# A nanobody against a halobacterial molybdopterin synthase sulfur carrier subunit

An aspartate on a helix of the target, the molybdopterin synthase sulfur carrier subunit from Halobacteria, met all three CDR loops of the starting nanobody. The structures and binding effects described here, however reasonable, were computed and never measured.

Target sequence: MHVAFVTYATIRDSIGEKRLEREFESGTTVGAALTALADEYENLGPLLFDSDGDLRPNVNVLVDEENVRNGEGPATVLSDGATVSLAPGVAGGRR

Starting nanobody: EVQLVESGGGLVQPGGSLTLSCAASGFTVSNSYMAWYRQAPGKKRELVAGILSSGFILYMDSVKGRFTISRDNAKNSVYLQMNSLRAEDTAVYYCATLEHDGRVVTFVWGQGTLVTVSS

Backbone model:
């Protein structure tokens, strides 16, 4: 199963890439995929998750352009060819 | 060769406690993604708790305050302390780690240990 990650602002800076692709086994949830990505990039975990391990409220995770908070959240199952967008909320937009 | 061996499952009453163990070989747990997943009959396998390679810890909402993940680097093992157990916690529990091979991310699973919560 192929998944593309598209990253913005401070998340993009911590990874060093705008777009990256990873292969996961079928049935992988967006939550599991994000834990795997945060495992690969040491500074990513604190940008995505708070100290209690919850996805930070100001981090937007979109699966194929739909915010996961409007559905099953981290339990959202990814499909082959899915695009996961990771953006901080208003942080990159401030002057 | 990466191997994971779970133990500690069994029958326990509601409200009881149980400690699951995961012994790892072929790598060191101190620098590795380690997680517990569970699968109840007819359900999808779901993340219960995880420790990232950085040491960052995650829990699913339904187990927060009841379950604690920890590791013992000297024994190269990971544990799941389960307290205040409920019938809905009945599942096969799997220990997991990750292997990265270029762009391929592979979850490596143990054989699983059955936890049954029943009066």

Numbering is sequential along each chain, not by an antibody scheme.

## CDR2 and CDR3 along the helix and strand

The first variant, L52H, changed a CDR2 leucine that rested against target Thr35 and Ala38. Computed binding went down sharply. No reliable complex emerged, perhaps because a polar ring fitted this part of the helix poorly.

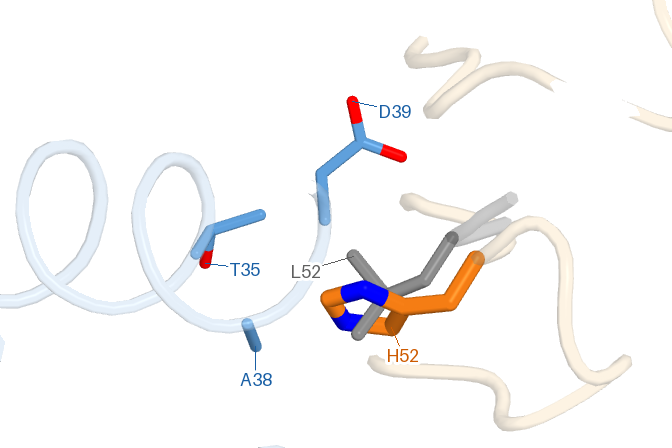
L52H, with the old side chain gray, the new one orange, and target Thr35, Ala38 and Asp39 blue. Only one of the repeated predictions is pictured each time, with dashes for its possible hydrogen bonds; the text counts only contacts that most of the models share.

S32N+L52I+S54R changed the same leucine along with binder Ser32, which had no stable contact, and Ser54, which grazed target Glu42. This variant came out far behind in the prediction. Its placement was uncertain, and no single change could be blamed.

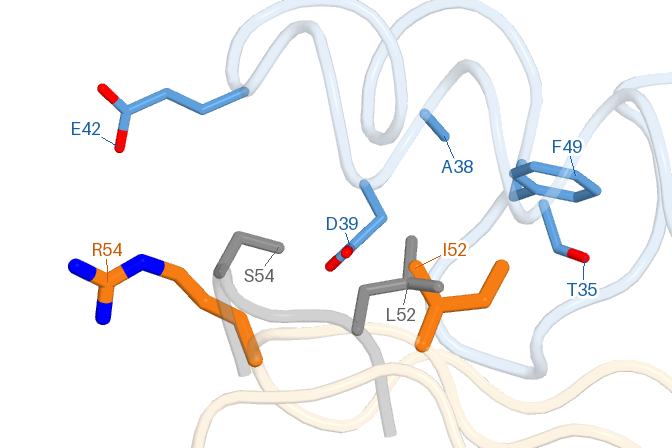
L52I+S54R near target Thr35, Ala38, Asp39 and Glu42.

In CDR3, V105R replaced a valine that lay against target Arg22 and Phe24 and paired its backbone with target Glu23. Computed binding fell steeply, leaving no dependable pose. A long cation probably suited neither the aromatic ring nor the neighboring arginine.

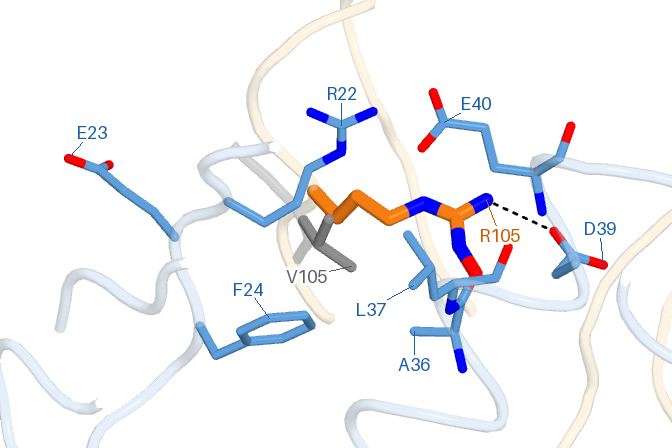
V105R beside target Arg22, Glu23 and Phe24.

S53R changed a CDR2 serine whose backbone and hydroxyl both hydrogen-bonded to target Asp39, the helix aspartate. The prediction put it behind. Arginine kept the backbone bond and formed a salt bridge with that aspartate, but binder Tyr33 lost its hydrogen bond to target Thr35, and binder Arg103 its bridge to target Glu21. The extra bulk may have shifted the interface.

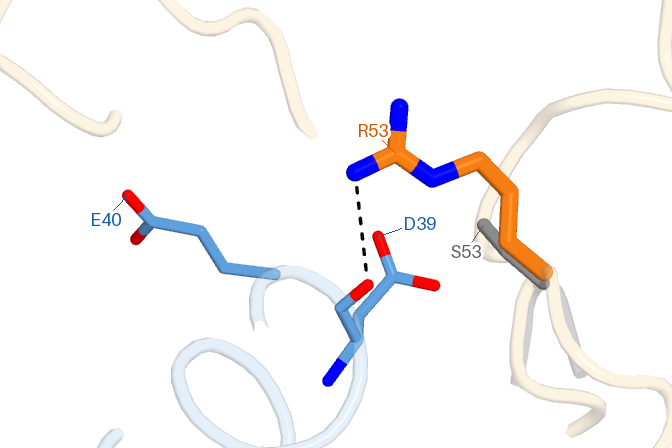
S53R beside target Asp39 and Glu40.

F107I removed a CDR3 ring that sat against target Phe24 and Ala32. It came out well behind in the prediction, without a trustworthy pose. Isoleucine is also hydrophobic, so the ring's size or flatness probably mattered.

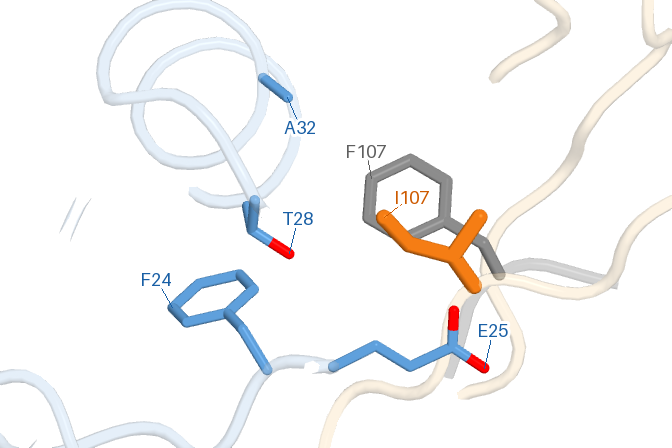
F107I near target Phe24, Glu25 and Ala32.

L52D put a carboxylate in place of the leucine touching target Thr35 and Ala38. Computed binding dropped heavily. The complex could not be placed reliably, plausibly because burying a charge near target Asp39 was costly.

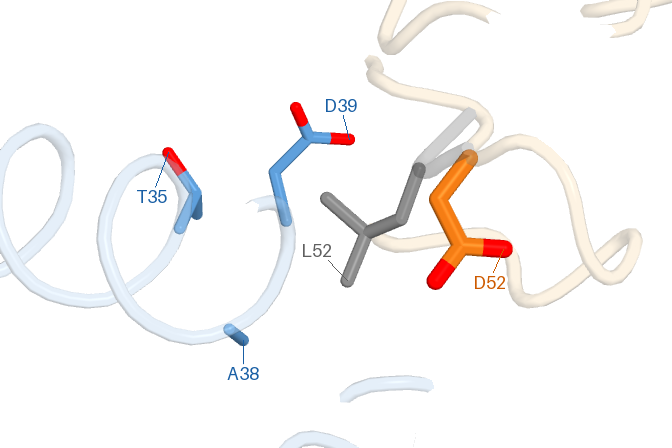
L52D, overlaid on the earlier pose, with target Thr35, Ala38 and Asp39.

L58S shortened a CDR2 leucine that contacted target Thr35, Phe49 and Gly53. A large fall in computed binding followed, and the starting design remained the running best. No clear pose formed; serine likely offered too little nonpolar surface.

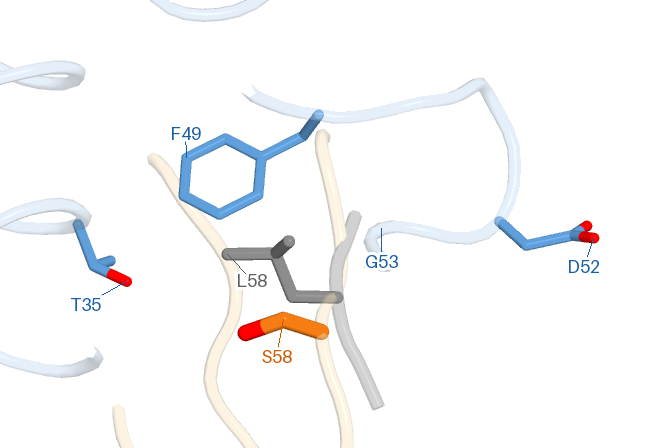
L58S among target Thr35, Phe49 and Gly53.

## Around the central helix and its flanks

L98I changed the branching of a CDR3 residue lying on target Ala36 and Asp39. Computed binding went up, and this became the running best. Isoleucine kept those contacts, while binder His100 reached target Glu40 and the backbone of binder Gly102 bonded to target Arg22. Binder Arg103 moved its salt bridge from target Glu21 to Glu23, and binder Leu58 left target Phe49. The β-branched side chain may have settled CDR3 into a more suitable shape.

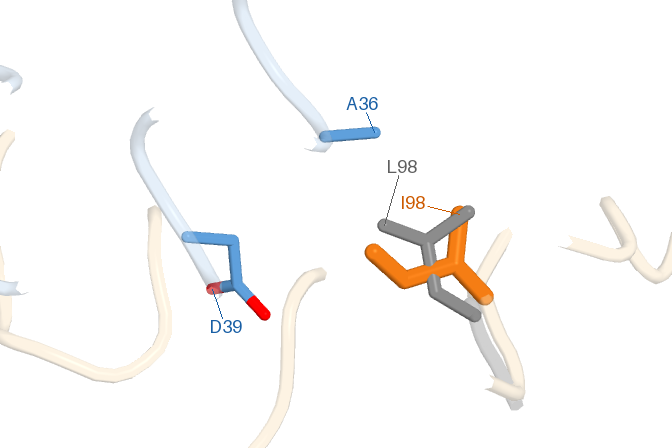
L98I against target Ala36 and Asp39.

Y33D replaced the CDR1 tyrosine that hydrogen-bonded to target Thr35 and leaned on both it and Asp39. The prediction left this variant far behind, with no settled pose. Losing the ring and bringing like charges together probably both hurt.

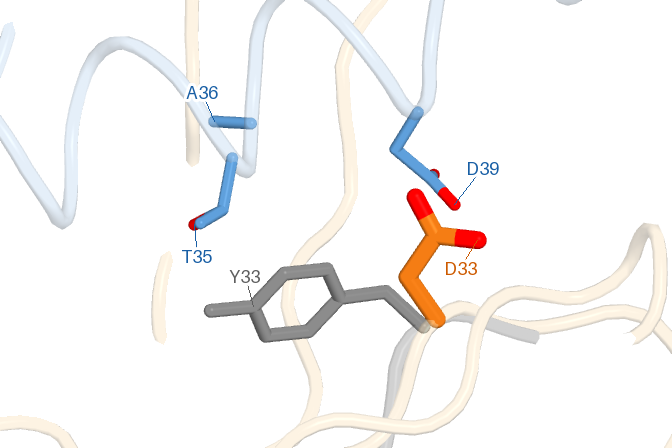
Y33D, overlaid on the earlier pose, with target Thr35, Ala36 and Asp39.

F107R changed the CDR3 phenylalanine, which in the running best touched target Ala32. Computed binding went far down. No reliable arrangement was found, suggesting that a flexible, charged chain could not stand in for the ring.

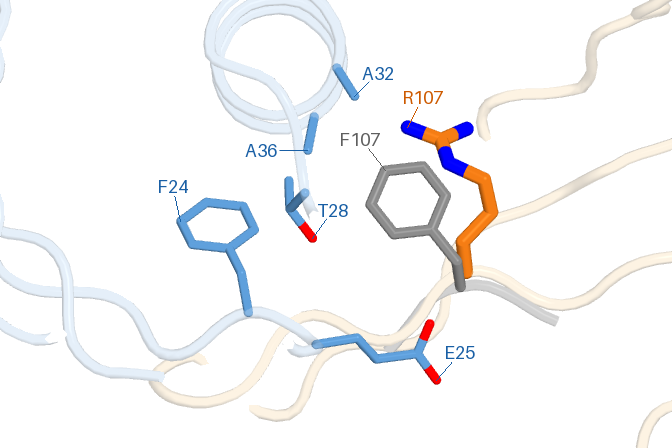
F107R near target Phe24, Glu25 and Ala32.

## The CDR2 rim and the strand edge

S54H+L58V+R103E changed a serine with no lasting contact, a leucine touching target Thr35 and Gly53, and an arginine joined to target Glu23 by backbone pairing and a salt bridge. The variant came out ahead in the prediction, and all three changes were carried forward.

Binder His54 hydrogen-bonded to the backbone of target Ala38 and lay against Asp39 and Glu42, while binder Val58 met target Phe49. Binder Glu103 kept the backbone pairing and rested on target Glu21 and Arg22, despite sharing the former's charge. Target Asp39 gained contact with binder Leu52 and a hydrogen bond from binder His100, although His100 left target Glu40 and binder Gly102 lost its bond. Fuller coverage of the helix may explain the gain, but this variant could not apportion credit.

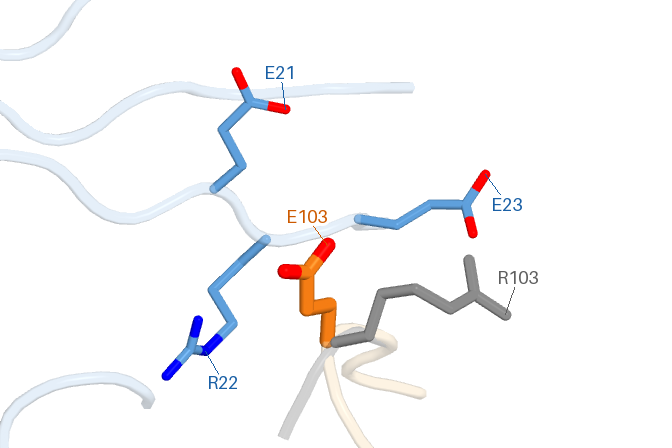
R103E beside target Glu21, Arg22 and Glu23.

I57Y enlarged a CDR2 residue that only brushed target Gly53. Computed binding stayed about level, so the change was not kept. Tyrosine made the same faint contact, presumably pointing away from the interface.

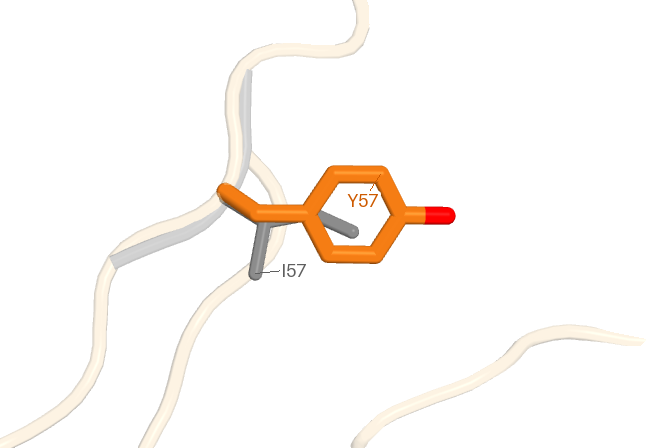
I57Y, with no target residue near enough to draw.

F56T replaced a CDR2 ring spanning target Gly45, Pro46 and Phe49. Computed binding rose, giving a new running best. Threonine still touched target Gly45 and Phe49, and binder Val58 gained target Thr35. Binder His54 shifted its hydrogen bond from the backbone of target Ala38 to that of Asp39, while no longer lying against the latter. A smaller residue may have let the loop seat more comfortably.

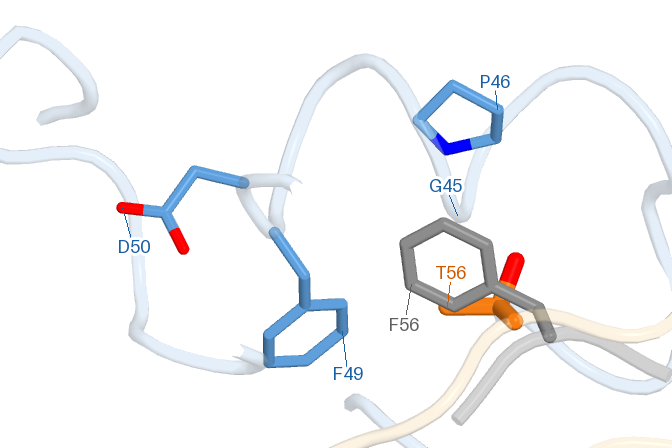
F56T near target Gly45, Pro46 and Phe49.

V104N put an amide in place of a CDR3 valine resting on target Glu23. The prediction was roughly a tie, and valine stayed. Asparagine hardly reached that glutamate, so this side-chain contact probably contributed little.

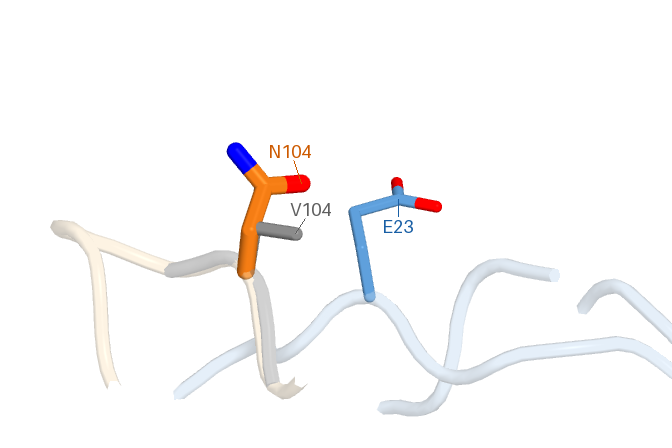
V104N beside target Glu23.

V58L restored leucine where valine touched target Thr35 and Phe49. Computed binding went down. Leucine added target Gly53, and binder His54 and Phe107 gained contacts, but binder Leu52 lost target Thr35 and binder Thr56 lost target Gly45 and Phe49. The longer chain may have propped its neighbors off the surface.

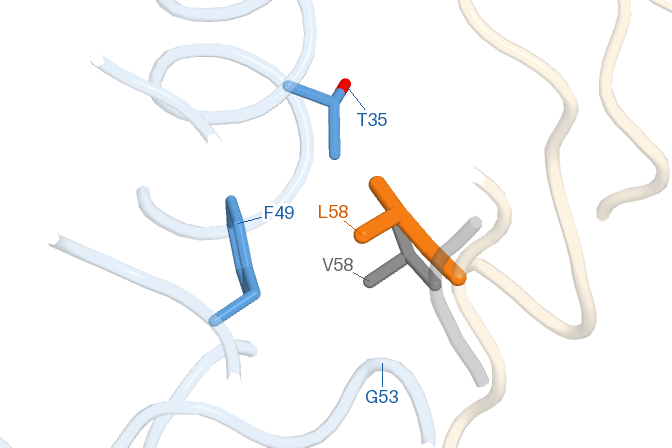
V58L among target Thr35, Phe49 and Gly53.

V58L+D101S+E103R changed that valine again, together with binder Asp101, which had no persistent contact, and the glutamate lying along target Glu21, Arg22 and Glu23. It came out behind in the prediction. Binder Ser101 stayed free, and binder Arg103 kept the backbone pairing and touched target Arg22 but formed no salt bridge. Despite some gains elsewhere, binder Leu52 again lost target Thr35, and binder Thr56 lost target Gly45. V58L alone could account for the decline.

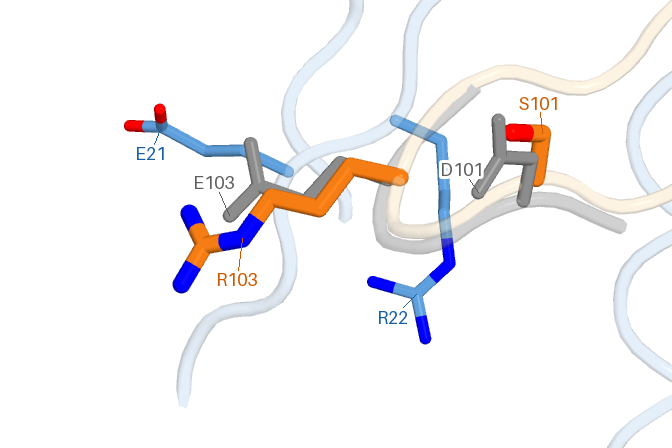
D101S+E103R near target Glu21 and Arg22.

## The whole interface

The best design overall carried S54H+F56T+L58V+L98I+R103E. It came out far ahead of the start in the prediction, with a confidently modelled interface.

Final nanobody: EVQLVESGGGLVQPGGSLTLSCAASGFTVSNSYMAWYRQAPGKKRELVAGILSHGTIVYMDSVKGRFTISRDNAKNSVYLQMNSLRAEDTAVYYCATIEHDGEVVTFVWGQGTLVTVSS

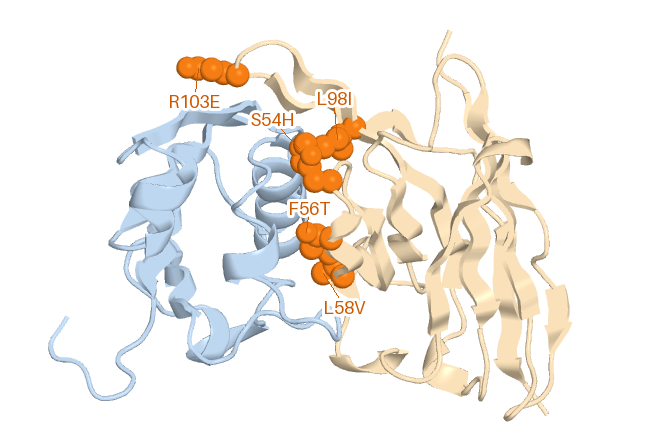
The final complex, with the target pale blue, the binder pale orange and side chains that differ from the start as orange spheres.

The predictions favored surrounding target Thr35 and Asp39 with a snug, uncharged surface: binder Tyr33 for its ring and hydroxyl, Leu52 and Ile98 for nonpolar contact, and Ser53 as a small hydrogen-bond donor. Binder His54 and His100 added hydrogen bonds, although neither was tested alone. Near target Phe49, the compact, β-branched binder residues Thr56 and Val58 were preferred. Along target Glu23 to Glu25, the favored designs kept CDR3 backbone pairing, a small hydrophobe at binder position 105 and an aromatic ring at 107.

Binder positions 57 and 104 tolerated the changes tried. The predictions argued against acids at binder positions 33 and 52, histidine at 52, arginine at 53, 105 or 107, isoleucine at 107 and serine at 58. On this acidic surface, they appeared to favor fit over added positive charge.